# Design review of a nanobody against a STAS/SEC14 domain-containing protein

The target was a STAS/SEC14 domain-containing protein from Nostocales, possibly a single domain of it.

Target sequence: MYKVEAQVDTKQLLQAVEQMPQPDFETFVIQVLKLRAQRQVQSLSLSESELILKIKQSIPDDIQQQFNELIEKQRSMALTDAEHARLIQLTDQIEDLDAKRIEYLAQLAQLKQKSLVEVMQDLSIHPPACV

Starting nanobody, numbered sequentially along the chain: QVQLVETGGGLVQAGGSLRLSCAASGSTFTLMSMGWFRQAPGKEREFVATIRWRSGYTYYADSVKGRFTISRDNGKNMVYLQMHSLKPEDTAIYYCAAALRPAWTGDDEYDYWGQGTQVTVSS

The predicted pose of the binder on its target:
């Protein structure tokens, strides 16, 4: 008995599955449903406490400091080309962290069956109000 | 340095529609949030809407949700406020604002401000 490792695309798999005798097909469907259930358990979103922790995390201090330094320099003088490129990179990093925070807020809202605004109020995460 | 210029204000009858535009110029590549605020005579300036520049995520004050839509055109450095079902209570000077941070409703979070455009809604 030879065992061969092969790369198979989805179309090839579906063609093979279509030719299965009905009992084998039903068994295969059950196995796929079990795999999906296992993946859903493994891909479950973060727990409420983990989501809250991630939502409350700040931008790393070194990123924030480098960004602030370049912004302050730009207000008083021209940036070099290298500094300009670095500022763009820092901006992208800050925006990526913010997008993840919004994604975590959306996951928490779904978990609690609330709107995003309700979740932000519950966590005392206001947009800073004018004091 | 960023400059913001609002356009599109005017007089409109209640129930009408209006579209405000905000053009950003200067060193705009680090802007992360743009927003609209408004100030009626004798009242404090209040938040209207904000949009994240890169992600496009939007947030609205409860008083305008469902009636106003904020949008942006990154290629033109433009932000818009589409206003529908206007009420006399919407009468105010509308200010465009921009932030170098992920900002929400606090006006102290916004670093640059336009001069404002008047919106007047007649009964």
């Amino acid at each position: 008995m030879y065992k061969v490792e092969a790369q198979v695309d989805t179309k090839q798999l579906l063609q093979a599955v279509e030719q299965m005798p009905q009992p084998d097909f039903e068994t295969f469907v059950i196995q796929v449903l079990k795999l999906r259930a296992q993946r859903q358990v493994q891909s479950l979103s973060l727990s409420e406490s983990e989501l809250i922790l991630k939502i409350k995390q700040s931008i790393p201090d070194d990123i924030q400091q480098q960004f602030n330094e370049l912004i302050e320099k730009q207000r008083s003088m021209a940036l070099t080309d290298a500094e300009h490129a670095r500022l763009i990179q820092l901006t992208d990093q800050i925006e990526d962290l913010d997008a993840k925070r919004i994604e975590y807020l959306a996951q928490l809202a779904q978990l609690k069956q609330k709107s995003l605004v309700e979740v932000m109020q519950d966590l005392s995460i206001h947009p800073p109000a004018c004091v | 340095q960023v400059q913001l210029v609002e356009t599109g204000g005017g007089l409109v009858q209640a129930g009408g529609s209006l579209r405000l535009s905000c053009a950003a110029s200067g060193s705009t590549f680090t802007l992360m949030s743009m927003g609209w605020f408004r100030q009626a005579p004798g009242k404090e300036r209040e938040f209207v809407a904000t949009i994240r520049w890169r992600s496009g995520y939007t947030y609205y004050a409860d008083s305008v949700k469902g009636r106003f839509t904020i949008s942006r055109d990154n290629g033109k450095n433009m932000v818009y406020l589409q206003m529908h079902s206007l009420k006399p209570e919407d009468t105010a000077i509308y200010y465009c604002a921009a932030a170098l941070r992920p900002a929400w409703t606090g006006d102290d979070e916004y670093d640059y401000w336009g001069q404002g455009t008047q919106v007047t809604v007649s009964s």

All structures and outcomes described here are unverified predictions from a structural model, not measurements.

Mutant 1. The takeaway for Thr105Gly was that predicted binding improved greatly. In the binder's CDR3, Thr105 had rested against the target's Pro127, whereas glycine only grazed Pro128. The contacts did not explain the gain, though glycine's flexibility may have let the loop settle more comfortably. This mutant became the current lead.

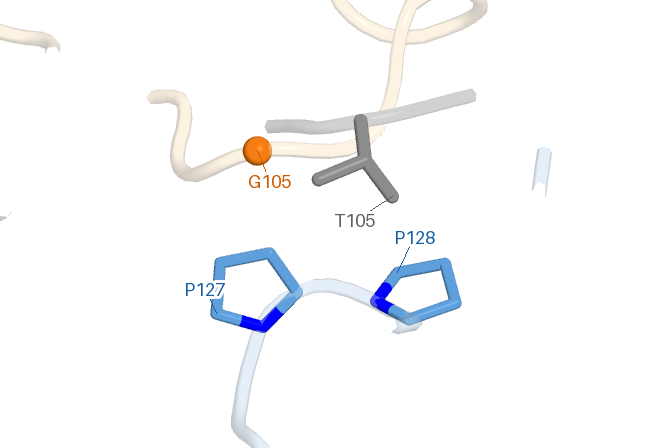
Thr105Gly beside target residues Pro127 and Pro128, with the old side chain in gray, the new one in orange and the target's residues in blue. Each close-up shows one of several predicted models, with close polar atoms joined by dashes; a bond that most other predictions lack is treated as absent in the text.

Mutant 2. For the Thr30Glu variant, binding probably deteriorated sharply against the current lead. This CDR1 threonine had nestled against the target's Phe67, Ile71 and Leu87. Glutamate hydrogen-bonded to target Gln74 but lost Phe67, and the binder's Arg54 lost its salt bridge to target Asp92. A longer, charged side chain likely suited this hydrophobic patch poorly.

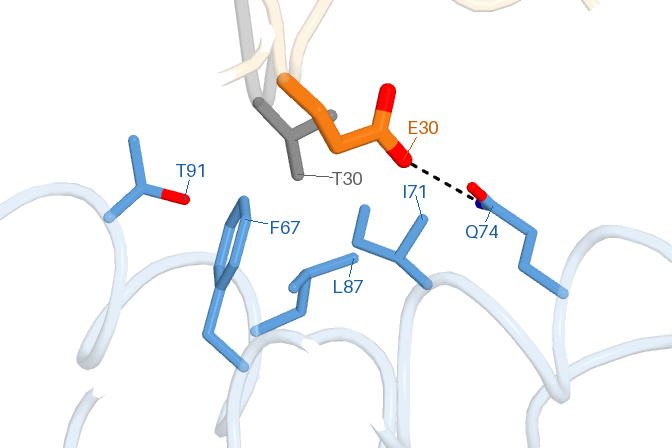
Thr30Glu with target residues Phe67, Ile71, Gln74, Leu87 and Thr91.

Mutant 3. Trp104Val — predicted call: far worse. The CDR3 tryptophan had lain against the target's Met120, and with valine the model could not place the binder reliably. Valine is also hydrophobic, so the loss suggested that the size and reach of the ring mattered.

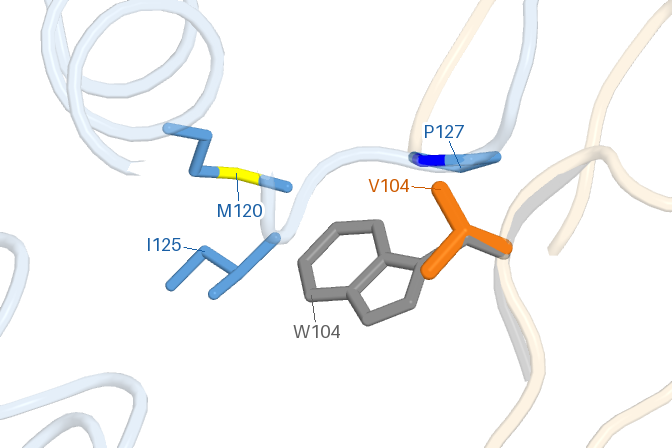
Trp104Val laid onto the earlier design's pose, with target residues Met120, Ile125 and Pro127.

Mutant 4. The takeaway for Tyr59Ile was that modelled binding weakened. In CDR2, tyrosine had pressed against the target's Val117, which isoleucine hardly reached. The shorter, branched side chain apparently could not replace the ring's broad surface.

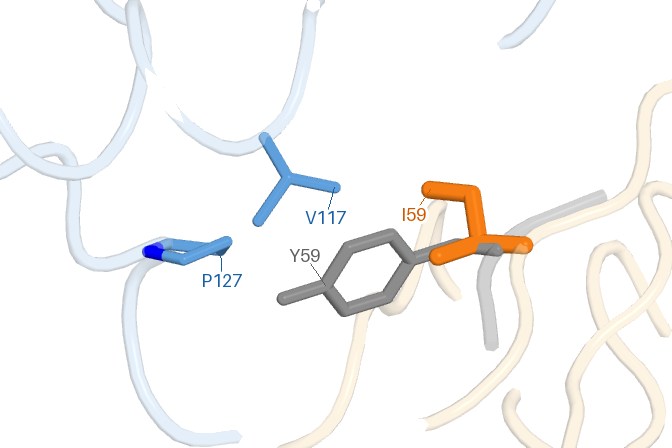
Tyr59Ile with target residues Val117 and Pro127.

Mutant 5. For the Thr30Ser variant, binding probably stayed about the same, and the current lead kept threonine. Serine held on to the target's Phe67 while giving up Ile71 and Leu87. Taken with the glutamate result, this suggested that being small and neutral mattered more here than making every contact.

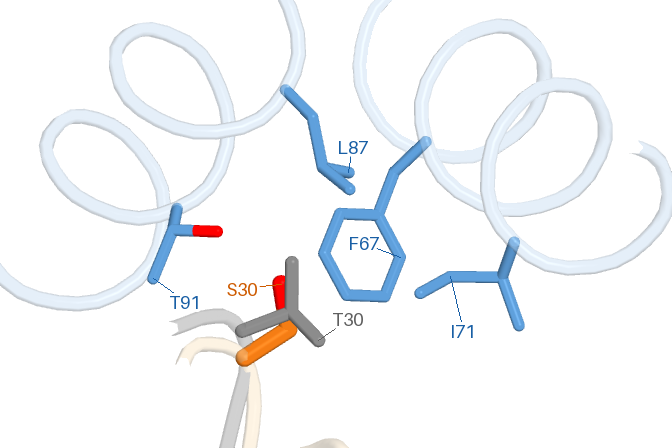
Thr30Ser with target residues Phe67, Ile71, Leu87 and Thr91.

Mutant 6. Tyr57Arg — computed call: far worse. This CDR2 tyrosine had covered the target's Ile102, and the arginine version had no dependable binding pose. A flexible, charged side chain was presumably a poor substitute for an aromatic face on a hydrophobic residue.

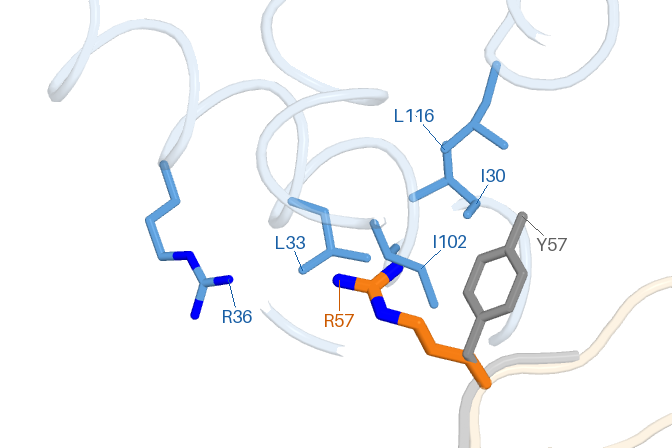
Tyr57Arg laid onto the earlier design's pose, with target residues Ile30, Leu33, Arg36, Ile102 and Leu116.

Mutant 7. For Trp104Asn, the takeaway was weaker predicted binding. Asparagine gave up tryptophan's contact with the target's Met120, instead leaning on target His126 and hydrogen-bonding to its backbone. That bond may explain why it fared less badly than valine, but neither smaller residue matched the large ring.

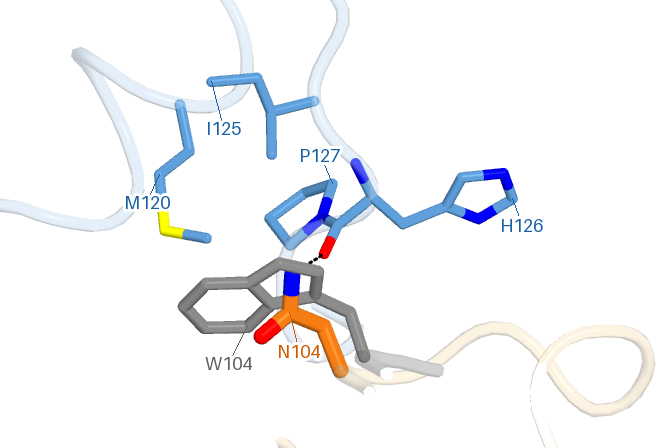
Trp104Asn with target residues Met120, Ile125, His126 and Pro127.

Mutant 8. For the Arg52Gln variant, binding probably fell steeply. Arg52, in CDR2, had lain against the target's Asp98 and formed a salt bridge with it. Glutamine, shorter and neutral, left the binder's placement uncertain, suggesting that this charge pair helped anchor the complex.

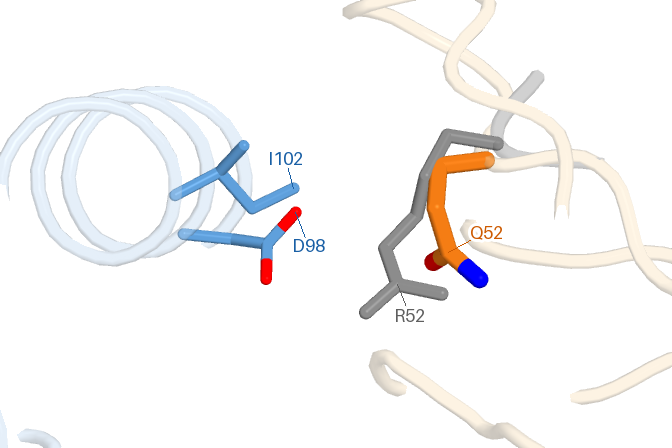
Arg52Gln laid onto the earlier design's pose, with target residues Asp98 and Ile102.

Mutant 9. Thr58Tyr — predicted call: far worse. Neither residue made lasting contact with the target from this CDR2 position, and the binder's Phe29 even gained a contact with target Gln74. The contacts left the drop unexplained; the bulky ring may have disturbed the strand carrying the binder's Tyr57 and Tyr59.

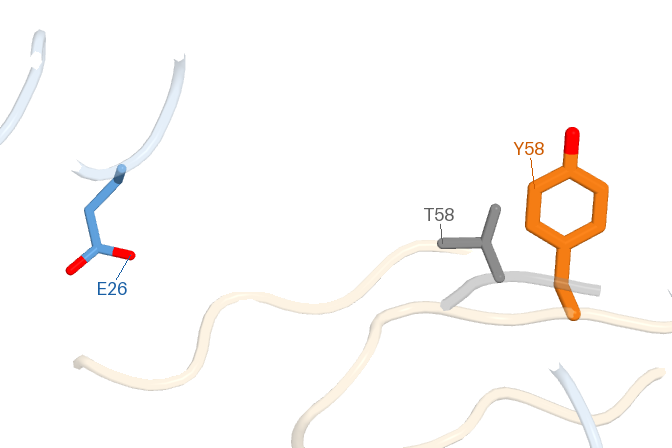
Thr58Tyr with target residue Glu26.

Mutant 10. The takeaway for Ser27Tyr was that computed binding improved. The CDR1 serine had only brushed the target's Gln74, while tyrosine lay against Gln74, His84 and Leu87 and hydrogen-bonded to His84. A ring with a polar tip seemed to suit this mixed surface, outweighing two losses: binder Phe29 left target Leu87, and binder Arg54 lost its salt bridge to target Glu95. This mutant, which also carried Gly105, became the current lead.

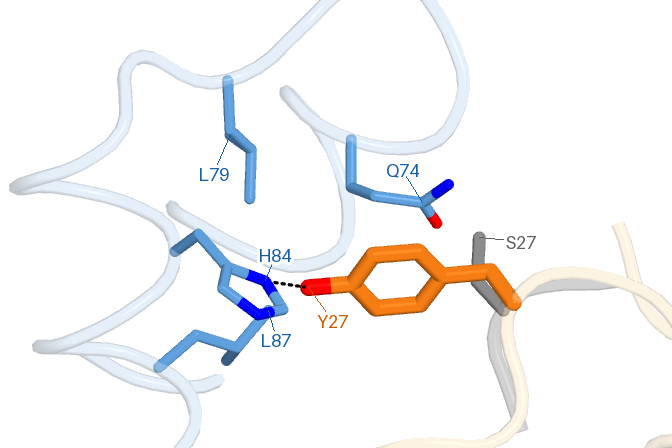
Ser27Tyr with target residues Gln74, Leu79, His84 and Leu87.

Mutant 11. For the Tyr112Arg variant, binding probably deteriorated sharply. The CDR3 tyrosine had just skimmed the target's Arg75, and arginine put a second positive charge close to it, making repulsion a likely cause. Elsewhere, binder Phe29 regained target Leu87, but binder Trp104 lost contact with target Leu116.

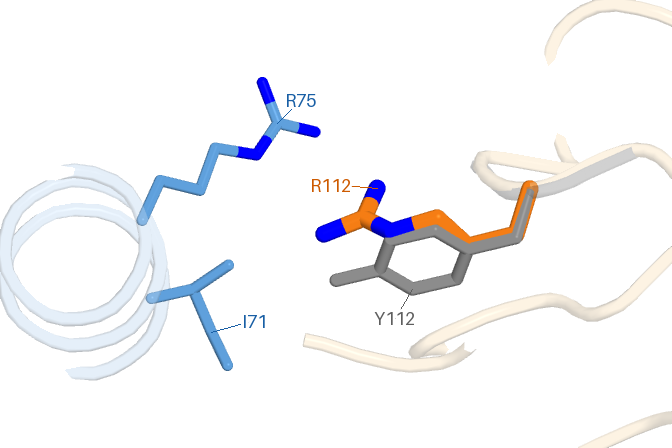
Tyr112Arg with the old binder laid onto the new pose, showing target residues Ile71 and Arg75.

Mutant 12. Pro102Phe — modelled call: far worse. The CDR3 proline had fitted against the target's Ile94 and Asp98, and phenylalanine yielded no trustworthy pose. The larger ring may have crowded the helix, or the loop may have needed proline's rigidity.

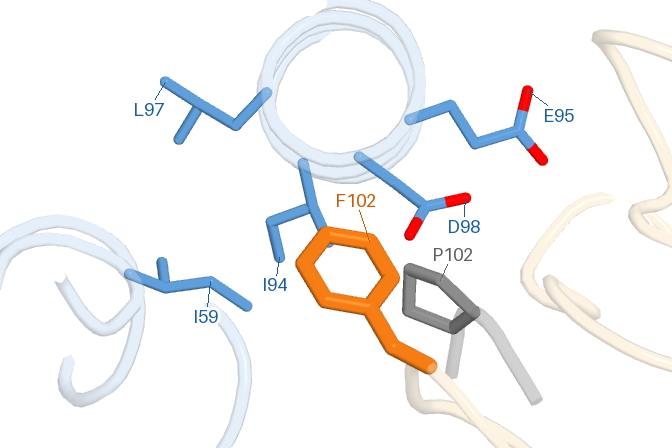
Pro102Phe with target residues Ile59, Ile94, Glu95, Leu97 and Asp98.

Mutant 13. The takeaway for Met32Thr was a decline in predicted binding. From CDR1, methionine had reached the target's Phe67, Thr91, Ile94 and Glu95; threonine kept only Glu95. The binder shifted, its Arg101 gaining a hydrogen bond to target Asn68 and its Arg52 leaving target Ile102. Threonine was probably too short to fill the space between the helices.

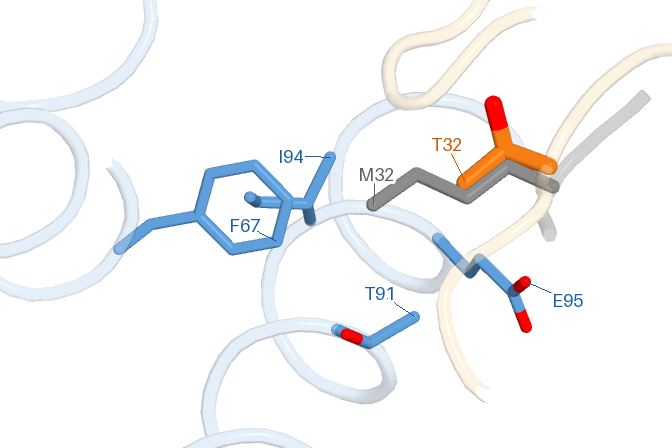
Met32Thr with target residues Phe67, Thr91, Ile94 and Glu95.

Mutant 14. For the Leu31Ala variant, binding probably weakened greatly. The CDR1 leucine had scarcely met the target's Glu95, and alanine made no consistent contact. Yet the pose moved: binder Tyr27 lost its hydrogen bond to target His84 and its contact with Leu87, and binder Phe29 left His84. New salt bridges from binder Arg54 and Asp111 to target Glu95 and Arg75, respectively, did not compensate. Leucine may have been supporting the loop's shape.

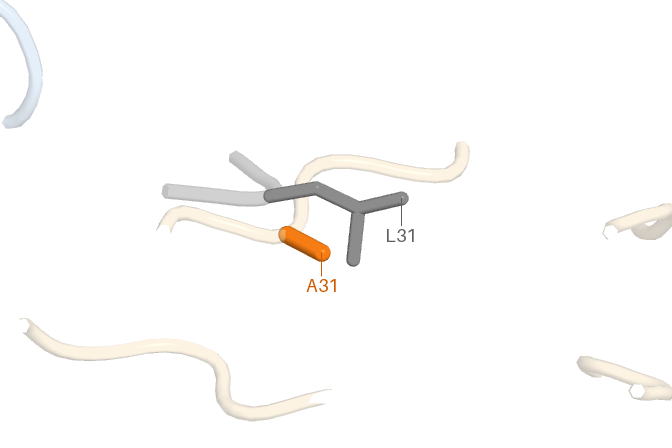
Leu31Ala, with no target residue close enough to be drawn.

Mutant 15. Phe29Asn — predicted call: worse. This CDR1 phenylalanine had sat against the target's His84 and Ile88. Asparagine made only glancing contact with target Ile88 and Thr91, and binder Tyr27 lost target Leu87. The small amide likely offered too little nonpolar surface.

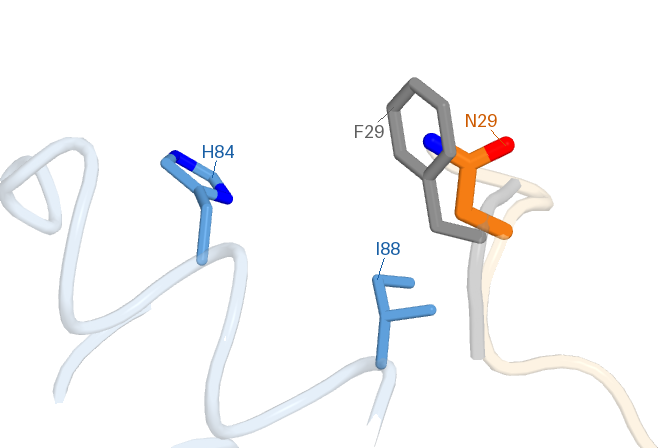
Phe29Asn with target residues His84 and Ile88.

Mutant 16. For Phe29Tyr, the takeaway was that predicted binding held roughly steady. Tyrosine kept phenylalanine's contacts with the target's His84 and Ile88. Alongside the asparagine result, this suggested that the ring mattered and an added hydroxyl made little difference. The current lead retained phenylalanine.

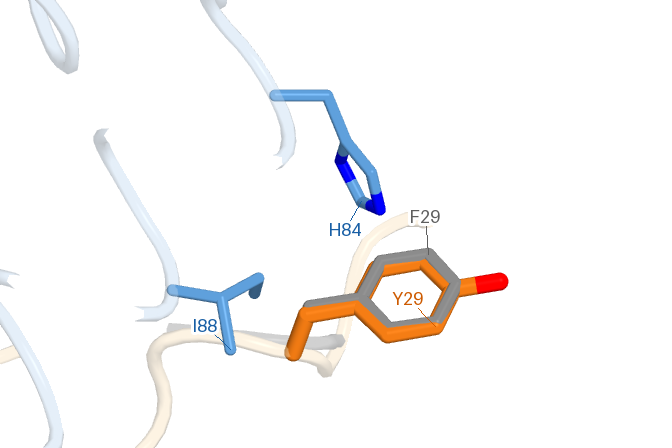
Phe29Tyr with target residues His84 and Ile88.

Mutant 17. For the Arg54Lys variant, binding probably improved. In CDR2, lysine preserved arginine's salt bridges to the target's Asp92 and Asp96 and its packing against Glu95. The hydrogen bond to the Asp92 backbone gave way to a backbone hydrogen bond with Glu95. With such similar contacts the cause was unclear, though the slimmer lysine may have fitted the acidic cluster more easily. The edit was kept.

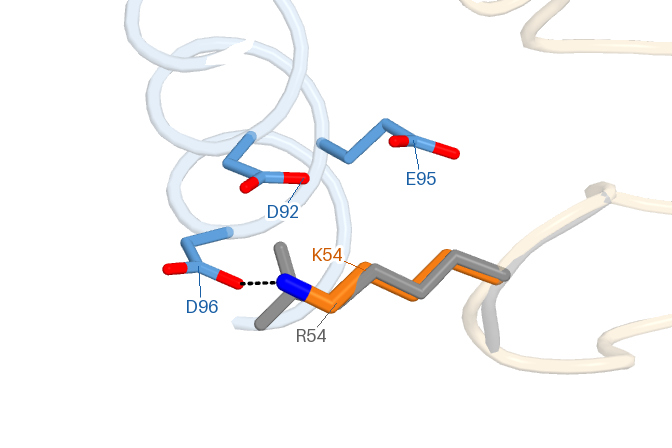
Arg54Lys with the old binder laid onto the new pose, showing target residues Asp92, Glu95 and Asp96.

The best design overall combined Ser27Tyr, Arg54Lys and Thr105Gly. It was predicted to bind far better than the starting nanobody, with a confidently modelled interface.

Final sequence: QVQLVETGGGLVQAGGSLRLSCAASGYTFTLMSMGWFRQAPGKEREFVATIRWKSGYTYYADSVKGRFTISRDNGKNMVYLQMHSLKPEDTAIYYCAAALRPAWGGDDEYDYWGQGTQVTVSS

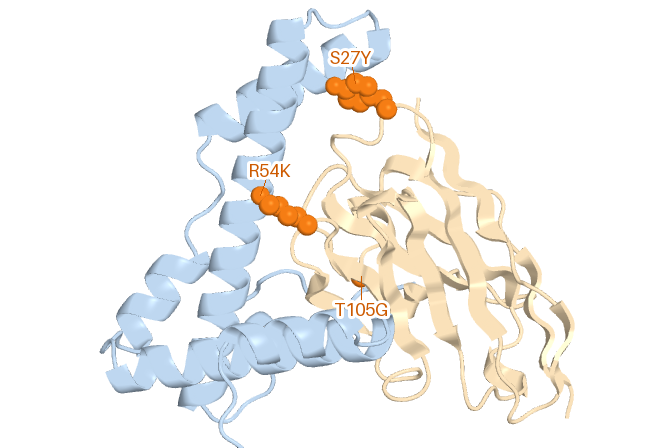
The whole final complex, with the target in pale blue, the binder in pale orange and the side chains that differ from the start as orange spheres.

The predictions favored broad packing on the target's helices, together with positive charge facing its acidic residues. In CDR1, that meant tyrosine at 27 for target Gln74, His84 and Leu87, an aromatic ring at 29 for His84 and Ile88, a small neutral residue at 30 beside Phe67, and a long hydrophobic methionine at 32 reaching Phe67 and Ile94. In CDR2, they favored arginine at 52 for target Asp98, lysine at 54 for Asp92 and Asp96, and tyrosines at 57 and 59 over Ile102 and Val117. In CDR3, they favored compact proline at 102 against target Ile94 and Asp98, glycine at 105, and tryptophan at 104, which in the final model spanned target Ile102, Leu116, Met120 and His126. Binder Leu100 also touched target Phe67 and Ile71 but was never varied.

The predictions disfavored charge against hydrophobic patches at binder positions 30 and 57, positive charge at 112 near target Arg75, and losing the charge at 52. They also weighed against shrinking the side chains at 29, 32, 59 and 104, adding bulk at 102, and treating Leu31 or Thr58 as expendable because they had little contact with the target.